# Nanobody mutations at the interface with a Poribacteria SbsA Ig-like domain

The target was the SbsA Ig-like domain-containing protein from Poribacteria bacterium.

Target sequence: MAGSPVRRWARAAPGVALAALISVLHVGCDGDSDGVDLGDVTPPSVLATSPMAGDEAGPDVRLTVVFDEDVDSGSAADGISLIGVAGSVAYDAPTRTAAFEPDEPLDPGAYTLSIRSVRDLAGNVMVGAVTVSFVVR

Starting nanobody (VHH), numbered sequentially along the chain: QVKLQESGGGLVQPGGSLRLSCASSVPLLSLSNMGWYRQAPGKQRELVAGISKHGRTLYADSVKGRFTISRDDAKNTVFLQMNSLTTEDTAVYYCNAQIIRGNQLLFYWGQGTQVTVSS

Structure prediction before any mutation:
């Protein structure tokens, strides 16, 4: 798998058939079976990150956020940042994973990943902001 | 302080089943998400299955269709039902819980339980 973006999450996340999790809500009643559930008033939540809080990482770390459902890629790109660090965000819908890639290798120090205002495909916005603090050595 | 206690690991033959349990010292409804991770010898710890407080689930591709994560809020316990086990599932399995405090996502880990799939 060329370019595995995160050594732990990319291997665990890429093959999760994230679309299949939406089908768990398919109860056989008409009107609720769209790809966007009309009853979906539940915001997305952060299911996993790499690094995790308190983790130690190298300078070339790629930062990832896994959501519990598919999210709007633009809102993920706008809402995910490493505070004080220039970089870019890409979102991979099949794995429900957003990756923040710093423009330059990170200097040693403490860093905070910030996730805010990410919305699902039904338009529900995550509740509050989420931060994850980690250390680069 | 969130404390997590795993149980249910052990030795099983290929094709067999195990059910892991993770008891939480706090109500599951007070946590953001829970999950199961595993670490095989010489490998990085990897997410196996996660479950959000809203009941949404996510599975690693290698376990999809064979493993099922579930939660029992009344018992403060998360389960991992593992069916059709293969030797590649041999690992220490760790329960993980997440809580948000002051917007900070905090992670808590259990001690781990060994699962060994061998003839």
């Amino acid at each position: 798998m060329a370019g595995s973006p995160v050594r732990r999450w990319a291997r665990a996340a890429p093959g999760v058939a994230l679309a299949a999790l939406i089908s768990v809500l398919h109860v056989g009643c008409d009107g609720d079976s769209d790809g966007v559930d009309l009853g979906d008033v539940t915001p997305p939540s952060v299911l996993a990150t790499s690094p995790m809080a308190g983790d130690e990482a190298g300078p070339d770390v790629r930062l990832t956020v896994v959501f519990d459902e598919d999210v709007d890629s633009g809102s993920a790109a706008d809402g995910i940042s490493l505070i004080g660090v220039a970089g870019s965000v890409a979102y991979d819908a099949p794995t429900r994973t957003a990756a923040f890639e710093p423009d330059e290798p990170l200097d040693p120090g403490a860093y905070t990943l910030s996730i805010r205002s990410v919305r699902d495909l039904a338009g529900n916005v995550m509740v509050g902001a989420v931060t994850v603090s980690f250390v680069v050595r | 302080q969130v404390k997590l206690q795993e149980s249910g690991g052990g030795l099983v033959q290929p094709g067999g089943s195990l059910r892991l349990s993770c008891a939480s010292s706090v109500p599951l409804l007070s946590l953001s998400n829970m999950g199961w991770y595993r670490q095989a010898p010489g490998k990085q710890r990897e997410l196996v299955a996660g479950i959000s407080k809203h009941g949404r689930t996510l599975y690693a591709d290698s376990v999809k269709g064979r493993f099922t994560i579930s939660r029992d809020d009344a018992k403060n316990t998360v389960f991992l039902q593992m069916n059709s086990l293969t030797t590649e599932d041999t690992a220490v399995y760790y329960c993980n819980a997440q809580i948000i405090r002051g917007n900070q996502l905090l992670f808590y880990w259990g001690q781990g339980t060994q699962v060994t799939v061998s003839s």

All structures and binding outcomes described here were predicted computationally rather than measured.

## Round 1: N33W/Q98F

Swapped into the starting design, N33W/Q98F severely impaired predicted binding and was discarded. The binder's Asn33 (CDR1) and Gln98 (CDR3) had hydrogen-bonded to the target backbone at Val46 and Leu47, respectively, and Asn33 had also rested against Leu47. The variant could not be placed reliably on the target. Exchanging both amides for bulky aromatics probably removed these bonds and crowded the site.

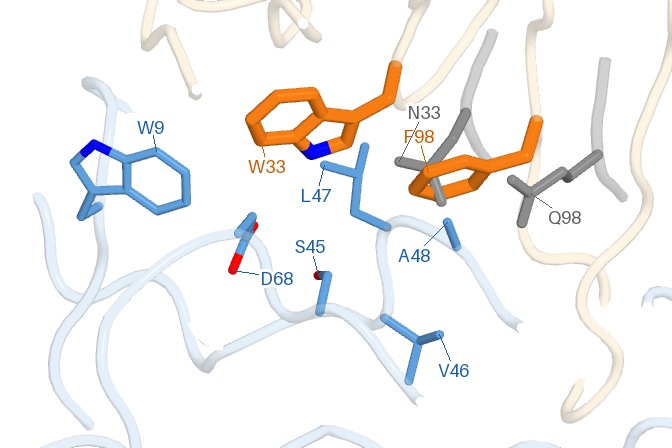
N33W/Q98F near target Val46 and Leu47, with old side chains in gray, new ones in orange and target residues in blue. Each close-up shows one of several predicted models, with close polar atoms joined by dashes; only those that persist from model to model count as bonds in the text.

## Round 2: H54Y

With H54Y, the modelled association with the target improved, and this variant became the incumbent. In CDR2, His54 had lain against target Thr42 alone. Tyr54 kept that contact and added Pro43 and Ser45 as the binder repositioned. The larger ring presumably covered more of this target loop, where proline offers a good surface for aromatic packing.

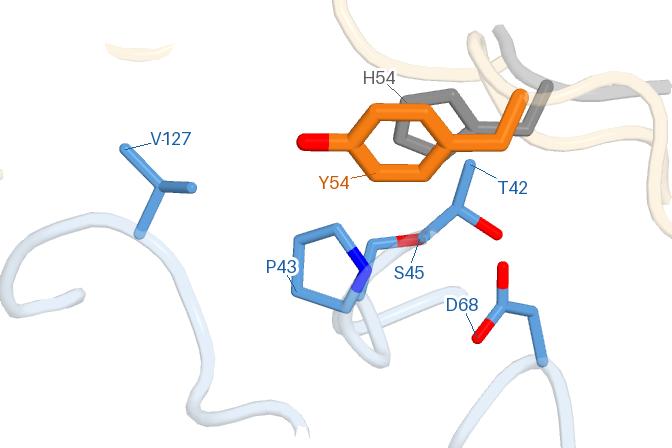
H54Y beside target Thr42, Pro43 and Ser45.

## Round 3: K53N

In terms of predicted binding, K53N left the binder on par with the incumbent and was not retained. Neither lysine nor asparagine at this CDR2 position made persistent contact with the target, which probably explains why the positive charge was dispensable.

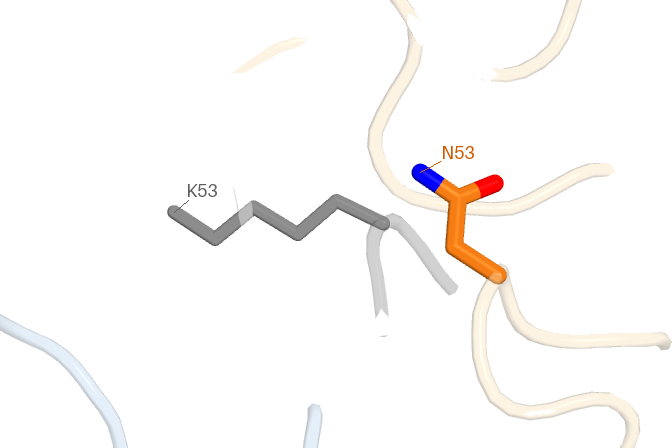
K53N, with no target residue near enough to be drawn.

## Round 4: I100N/N103R

The I100N/N103R variant was compared with the incumbent, and its computed binding was far worse, so it was dropped. In CDR3, Ile100 had grazed target Val130, while Asn103 had packed against Ala129 and hydrogen-bonded through its backbone to Thr131. No dependable complex emerged for the variant. A polar group beside the valine or a long, charged arginine could each have disturbed this pairing with the target strand.

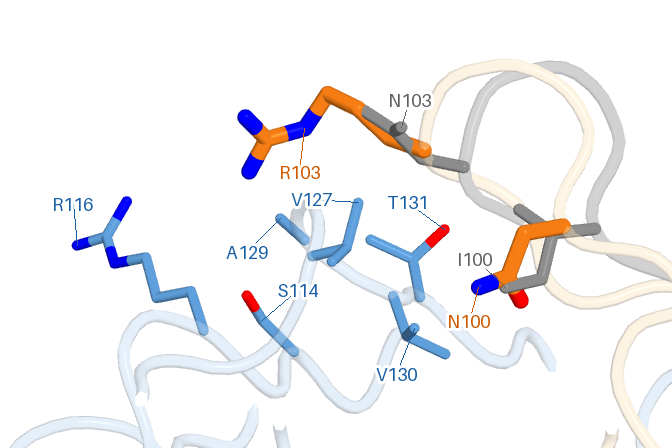
I100N/N103R near target Ala129, Val130 and Thr131.

## Round 5: N33H/N103D

Next came N33H/N103D, which hurt predicted binding and was set aside. The binder's His33 still lay against target Leu47 but lacked the hydrogen bond from Asn33 to the Val46 backbone. Asp103 preserved the contacts with target Ala129 and Thr131. The missing bond was the visible loss, although a cost from adding negative charge against an acidic target could not be excluded.

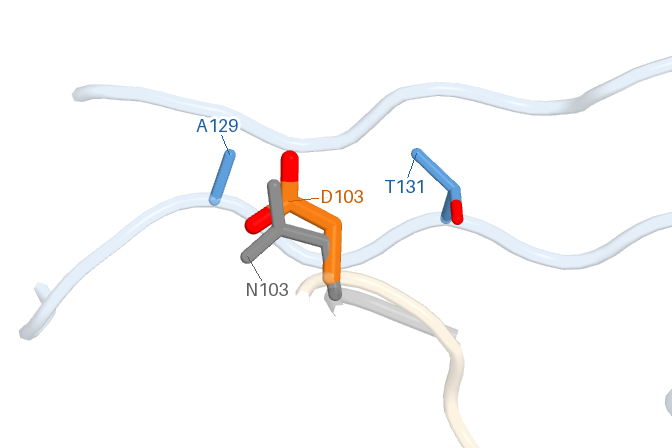
N103D beside target Ala129 and Thr131.

## Round 6: N103D/L105I

Introduced into the incumbent, N103D/L105I sharply weakened modelled binding and was rejected. Both CDR3 residues kept their backbone bonds to target Thr131, and Asp103 packed against Thr131 as well as Ala129. However, Leu105 had contacted both Val130 and Val132 of the target, whereas Ile105 reached only Val130. Isoleucine branches closer to the backbone and may have fitted this surface poorly, but its effect was not separated from that of the aspartate.

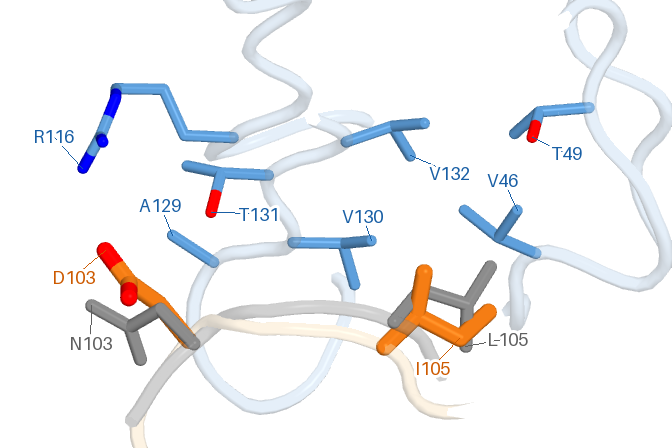
N103D/L105I along target Ala129, Val130, Thr131 and Val132.

## Round 7: G50I/T57K

With G50I/T57K, the predicted association deteriorated, and the incumbent stood. In CDR2, Ile50 packed against target Leu47, which glycine had only brushed. Meanwhile, the backbone hydrogen bond from the binder's Thr57 to target Arg96 disappeared, leaving Lys57 in marginal contact. The added packing apparently did not offset that loss, and a lysine near an arginine may also have been repelled.

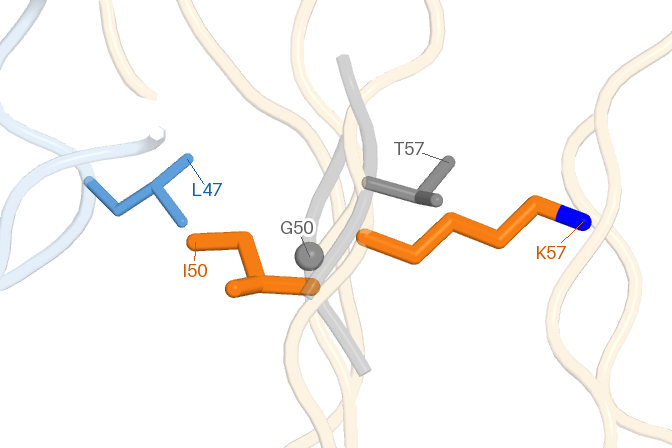
G50I/T57K, shown with target Leu47.

## Round 8: L58G/L105F

In computed binding, L58G/L105F made the binder far inferior to the incumbent and was not kept. Leu58 in CDR2 had rested on target Leu47 and Arg96, and Leu105 in CDR3 on Val130 and Val132. The variant had no trustworthy bound arrangement. Glycine removed one packing side chain while phenylalanine enlarged the other, and this round could not distinguish their effects.

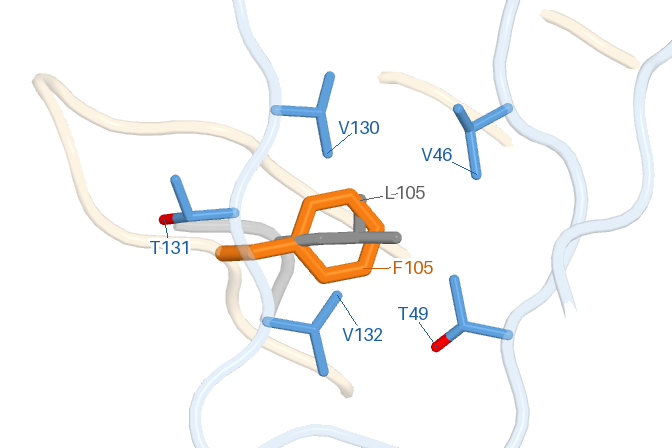
L105F near target Val130, Thr131 and Val132, with the variant superimposed on the earlier design's pose.

## Round 9: R56T/F107W

The R56T/F107W variant was assessed against the incumbent, and its predicted binding was judged much worse, so it was abandoned. In CDR2, Arg56 had formed salt bridges with target Asp40, Asp68 and Glu69 and hydrogen bonds with Thr42 and Pro43. In CDR3, Phe107 had covered target Met52 and Ala53. The variant's placement was uncertain. A short, neutral threonine was unlikely to sustain the charged network, and tryptophan may have been too large beside Met52.

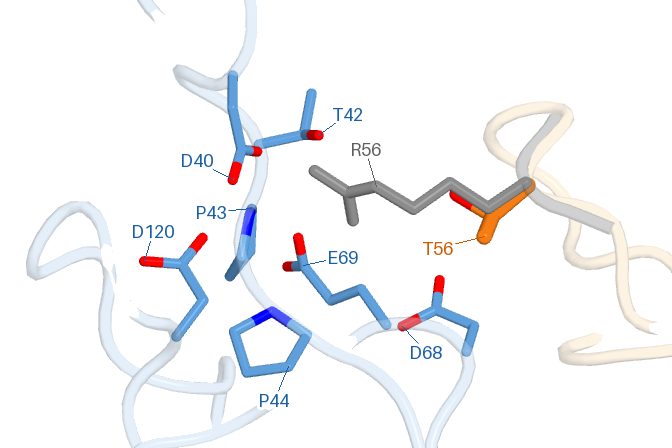
R56T near target Asp40, Asp68 and Glu69, with the variant superimposed on the earlier design's pose.

## Round 10: Q104D

The next mutation, Q104D, made no appreciable difference to modelled binding and was not adopted. In CDR3, Gln104 had hydrogen-bonded to target Ser133. After the binder shifted, Asp104 bonded to Thr131 instead. Trading one hydroxyl-bearing partner for another on the same strand was apparently an even exchange.

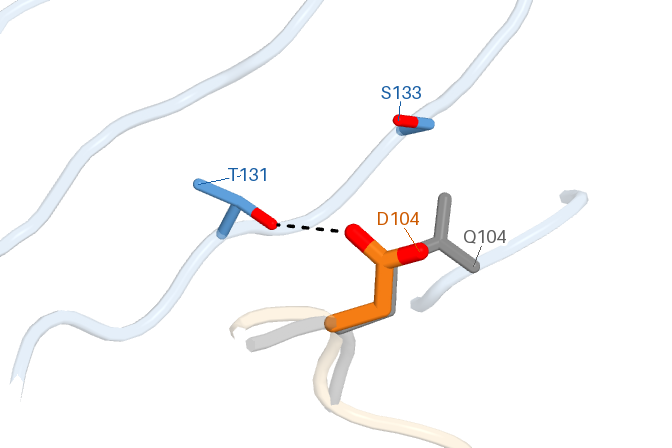
Q104D beside target Thr131 and Ser133.

## Round 11: S52G

Placed in the incumbent, S52G impaired predicted binding and was discarded. Ser52 in CDR2 had both touched and hydrogen-bonded to target Asp68, whereas glycine made only a faint contact with Leu47. Because this was the sole mutation, it suggested that the small hydroxyl was a useful partner for an aspartate also engaged by the binder's Arg56.

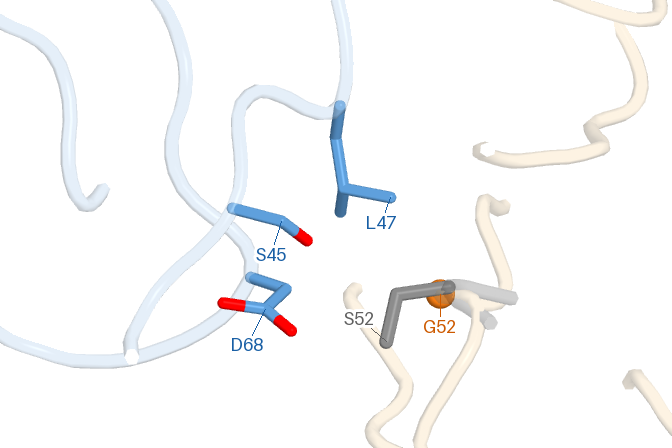
S52G near target Leu47 and Asp68.

## Round 12: N33W/Y54I

With N33W/Y54I, the computed association deteriorated greatly, and the incumbent was unchanged. The mutations removed the binder's Asn33, bonded to the target Val46 backbone, and the Tyr54 ring, which had spanned target Thr42, Pro43 and Ser45. No reliable complex was obtained. This echoed the earlier variant containing Trp33, but a second mutation accompanied the tryptophan both times.

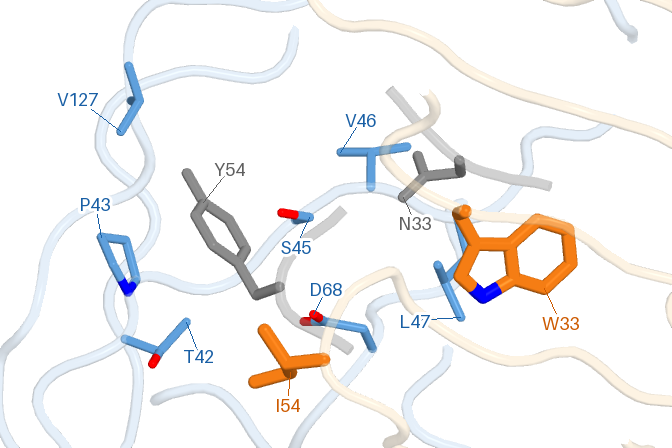
N33W/Y54I near target Thr42, Pro43, Ser45, Val46 and Leu47.

## Round 13: I99K/F107A

In terms of predicted binding, I99K/F107A made the binder far superior to the incumbent, which it replaced. Neither residue at CDR3 position 99 contacted the target consistently. Ala107 still touched target Met52 but gave up the phenylalanine's contact with Ala53.

The binder repositioned, bringing its Asn96 and Gln98 against target Met52. Gln98 exchanged its bond to the target Leu47 backbone for one to Thr49, and the binder's Asn103 left target Ala129. Removing the ring plausibly let CDR3 settle around Met52, although Lys99 may also have contributed through its charge or the loop's shape.

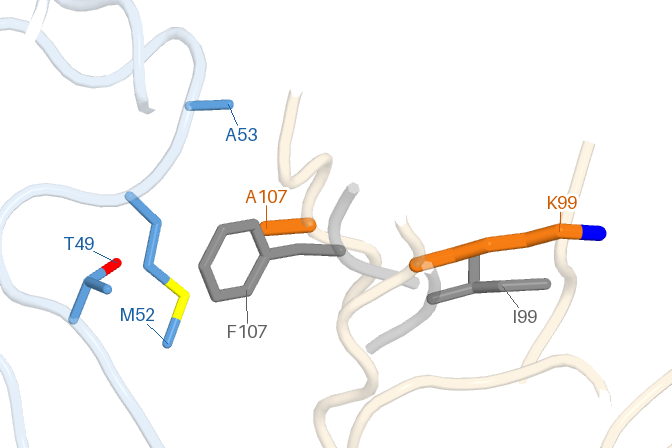
I99K/F107A near target Thr49, Met52 and Ala53.

## Round 14: L58G

The L58G variant was compared with the new incumbent, and its modelled binding was equivalent, so leucine was retained. Packing against target Leu47 and Arg96 dwindled to slight contacts with those residues, Trp9 and Ala10, and the binder's Gln98 lost contact with target Met52. The leucine therefore seemed dispensable here. This pointed toward L105F as the main problem in round 8, although the parent design had differed.

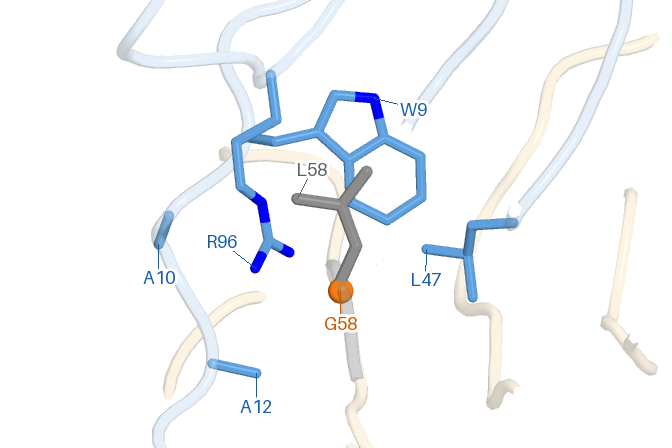
L58G near target Trp9, Ala10, Leu47 and Arg96, with the previous binder superimposed on the new pose.

## Round 15: R56Y

R56Y followed, and it hurt predicted binding severely and was rejected. The binder's Tyr56 still lay against target Thr42, Asp68 and Glu69, but all the salt bridges were gone, as were the bonds to the Thr42 and Pro43 backbone. The binder also moved, and its Asn96 and Gln98 lost their contacts in the target's Thr49 and Met52 region. Packing alone apparently could not replace arginine's charge and hydrogen-bond donors at this acidic cluster.

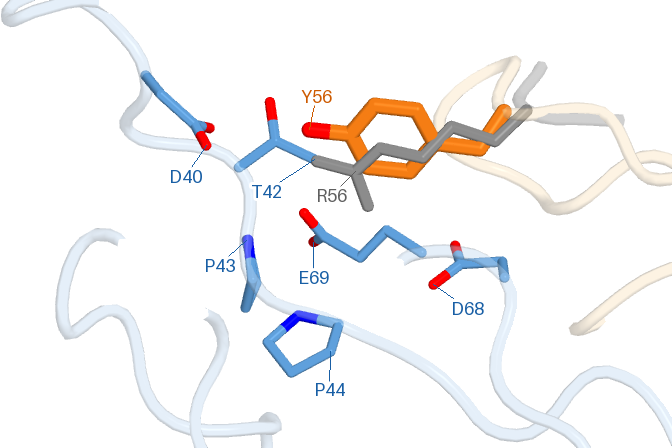
R56Y among target Asp40, Thr42, Pro43, Asp68 and Glu69.

## Round 16: L58F/L106F

Swapped into the incumbent, L58F/L106F reduced computed binding and was not carried forward. The binder's Phe58 kept target Leu47 but traded Arg96 for Val66, while Phe106 in CDR3 merely skimmed Ala53, as leucine had. In the shifted complex, binder Asn33 gained a bond to the target Leu47 backbone and Asn103 regained Ala129, but Gln98 lost Thr49 and Met52. Since glycine was tolerated at position 58, added bulk seemed a likelier cause than the loss of leucine.

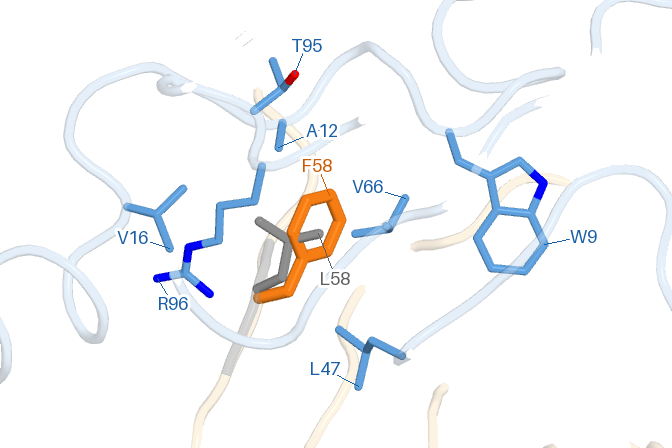
L58F near target Leu47, Val66 and Arg96, with the previous binder superimposed on the new pose.

## Round 17: T57N/L105I

With T57N/L105I, the predicted association worsened markedly, and the incumbent remained. The binder's Asn57 kept the backbone bond to target Arg96. Ile105 stayed paired with target Thr131 and packed against Val130 and Val132, where leucine had contacted Val46 and Val132.

Elsewhere, binder Asn33, Leu58 and Asn103 gained contacts with target Leu47, Val66 and Ala129, respectively, while Asn96 and Gln98 lost Met52 and Gln98 lost Thr49. Isoleucine may again have seated CDR3 less well, although the local contacts did not explain so large a decline.

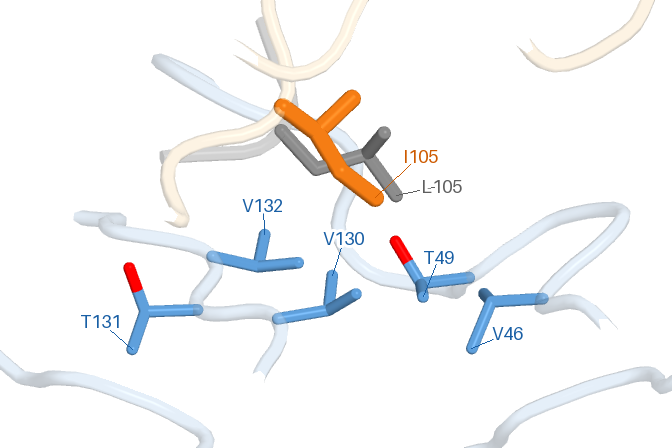
L105I near target Val46, Val130, Thr131 and Val132.

## Round 18: S32L/I100L

In modelled binding, S32L/I100L made the binder superior to the incumbent, and both mutations were kept. In CDR1, Ser32 had grazed target Val46, and Leu32 extended this light contact to Ser45 and Val130. Leu100 packed against Val130, as isoleucine had. The binder's Asn33 added a bond to the target Leu47 backbone and Asn103 recovered Ala129. The leucines may have fitted the target's valines more closely, but neither was tested alone.

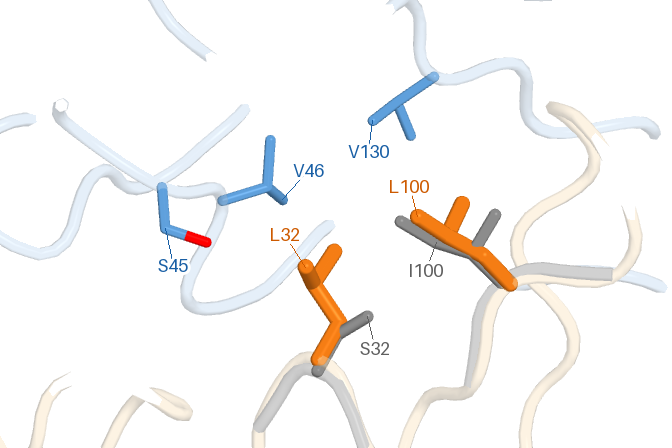
S32L/I100L near target Ser45, Val46 and Val130.

## The final design and the target's preferences

The best design carried S32L/H54Y/I99K/I100L/F107A and was predicted to bind far better than the starting nanobody, with a confidently modelled interface.

Final sequence: QVKLQESGGGLVQPGGSLRLSCASSVPLLSLLNMGWYRQAPGKQRELVAGISKYGRTLYADSVKGRFTISRDDAKNTVFLQMNSLTTEDTAVYYCNAQKLRGNQLLAYWGQGTQVTVSS

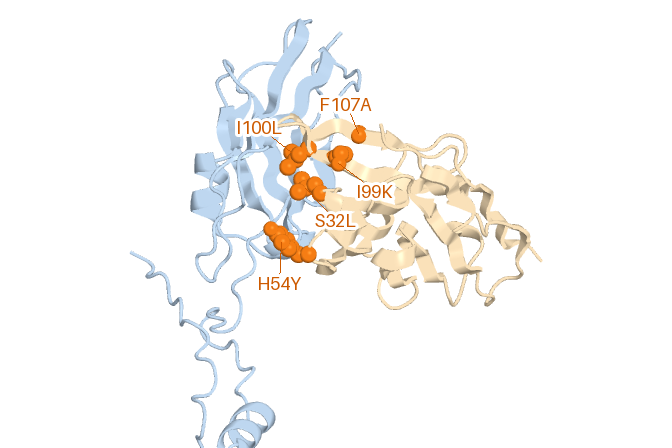
The final complex, with the target in pale blue, the binder in pale orange and side chains differing from the start as orange spheres.

The predictions favored a CDR2 with arginine at position 56 for the target's Asp40, Asp68 and Glu69, serine at 52 for Asp68, and tyrosine at 54 over the Thr42 to Ser45 loop. In CDR1, they favored the small amide of Asn33 against the target backbone at Val46 and Leu47.

In CDR3, the preferred designs paired the backbone of Asn103 and Leu105 with target Thr131 and placed leucines at 100 and 105 against target Val130 and Val132. Target Met52 was best accommodated by a small Ala107 alongside binder Asn96, Gln98 and framework Tyr37 and Trp109, with Gln98 also bonded to target Thr49. Ala107 was tested only with Lys99, and Leu100 only with Leu32.

Binder positions 53, 58 and 104 tolerated asparagine, glycine and aspartate, respectively. The clearest changes to avoid were removing the charge of Arg56 or the hydroxyl of Ser52. On the weaker evidence of paired mutations, the predictions also disfavored rings at 33 and 98, tryptophan at 107, charge at 103, and replacement of Thr57 or Leu105.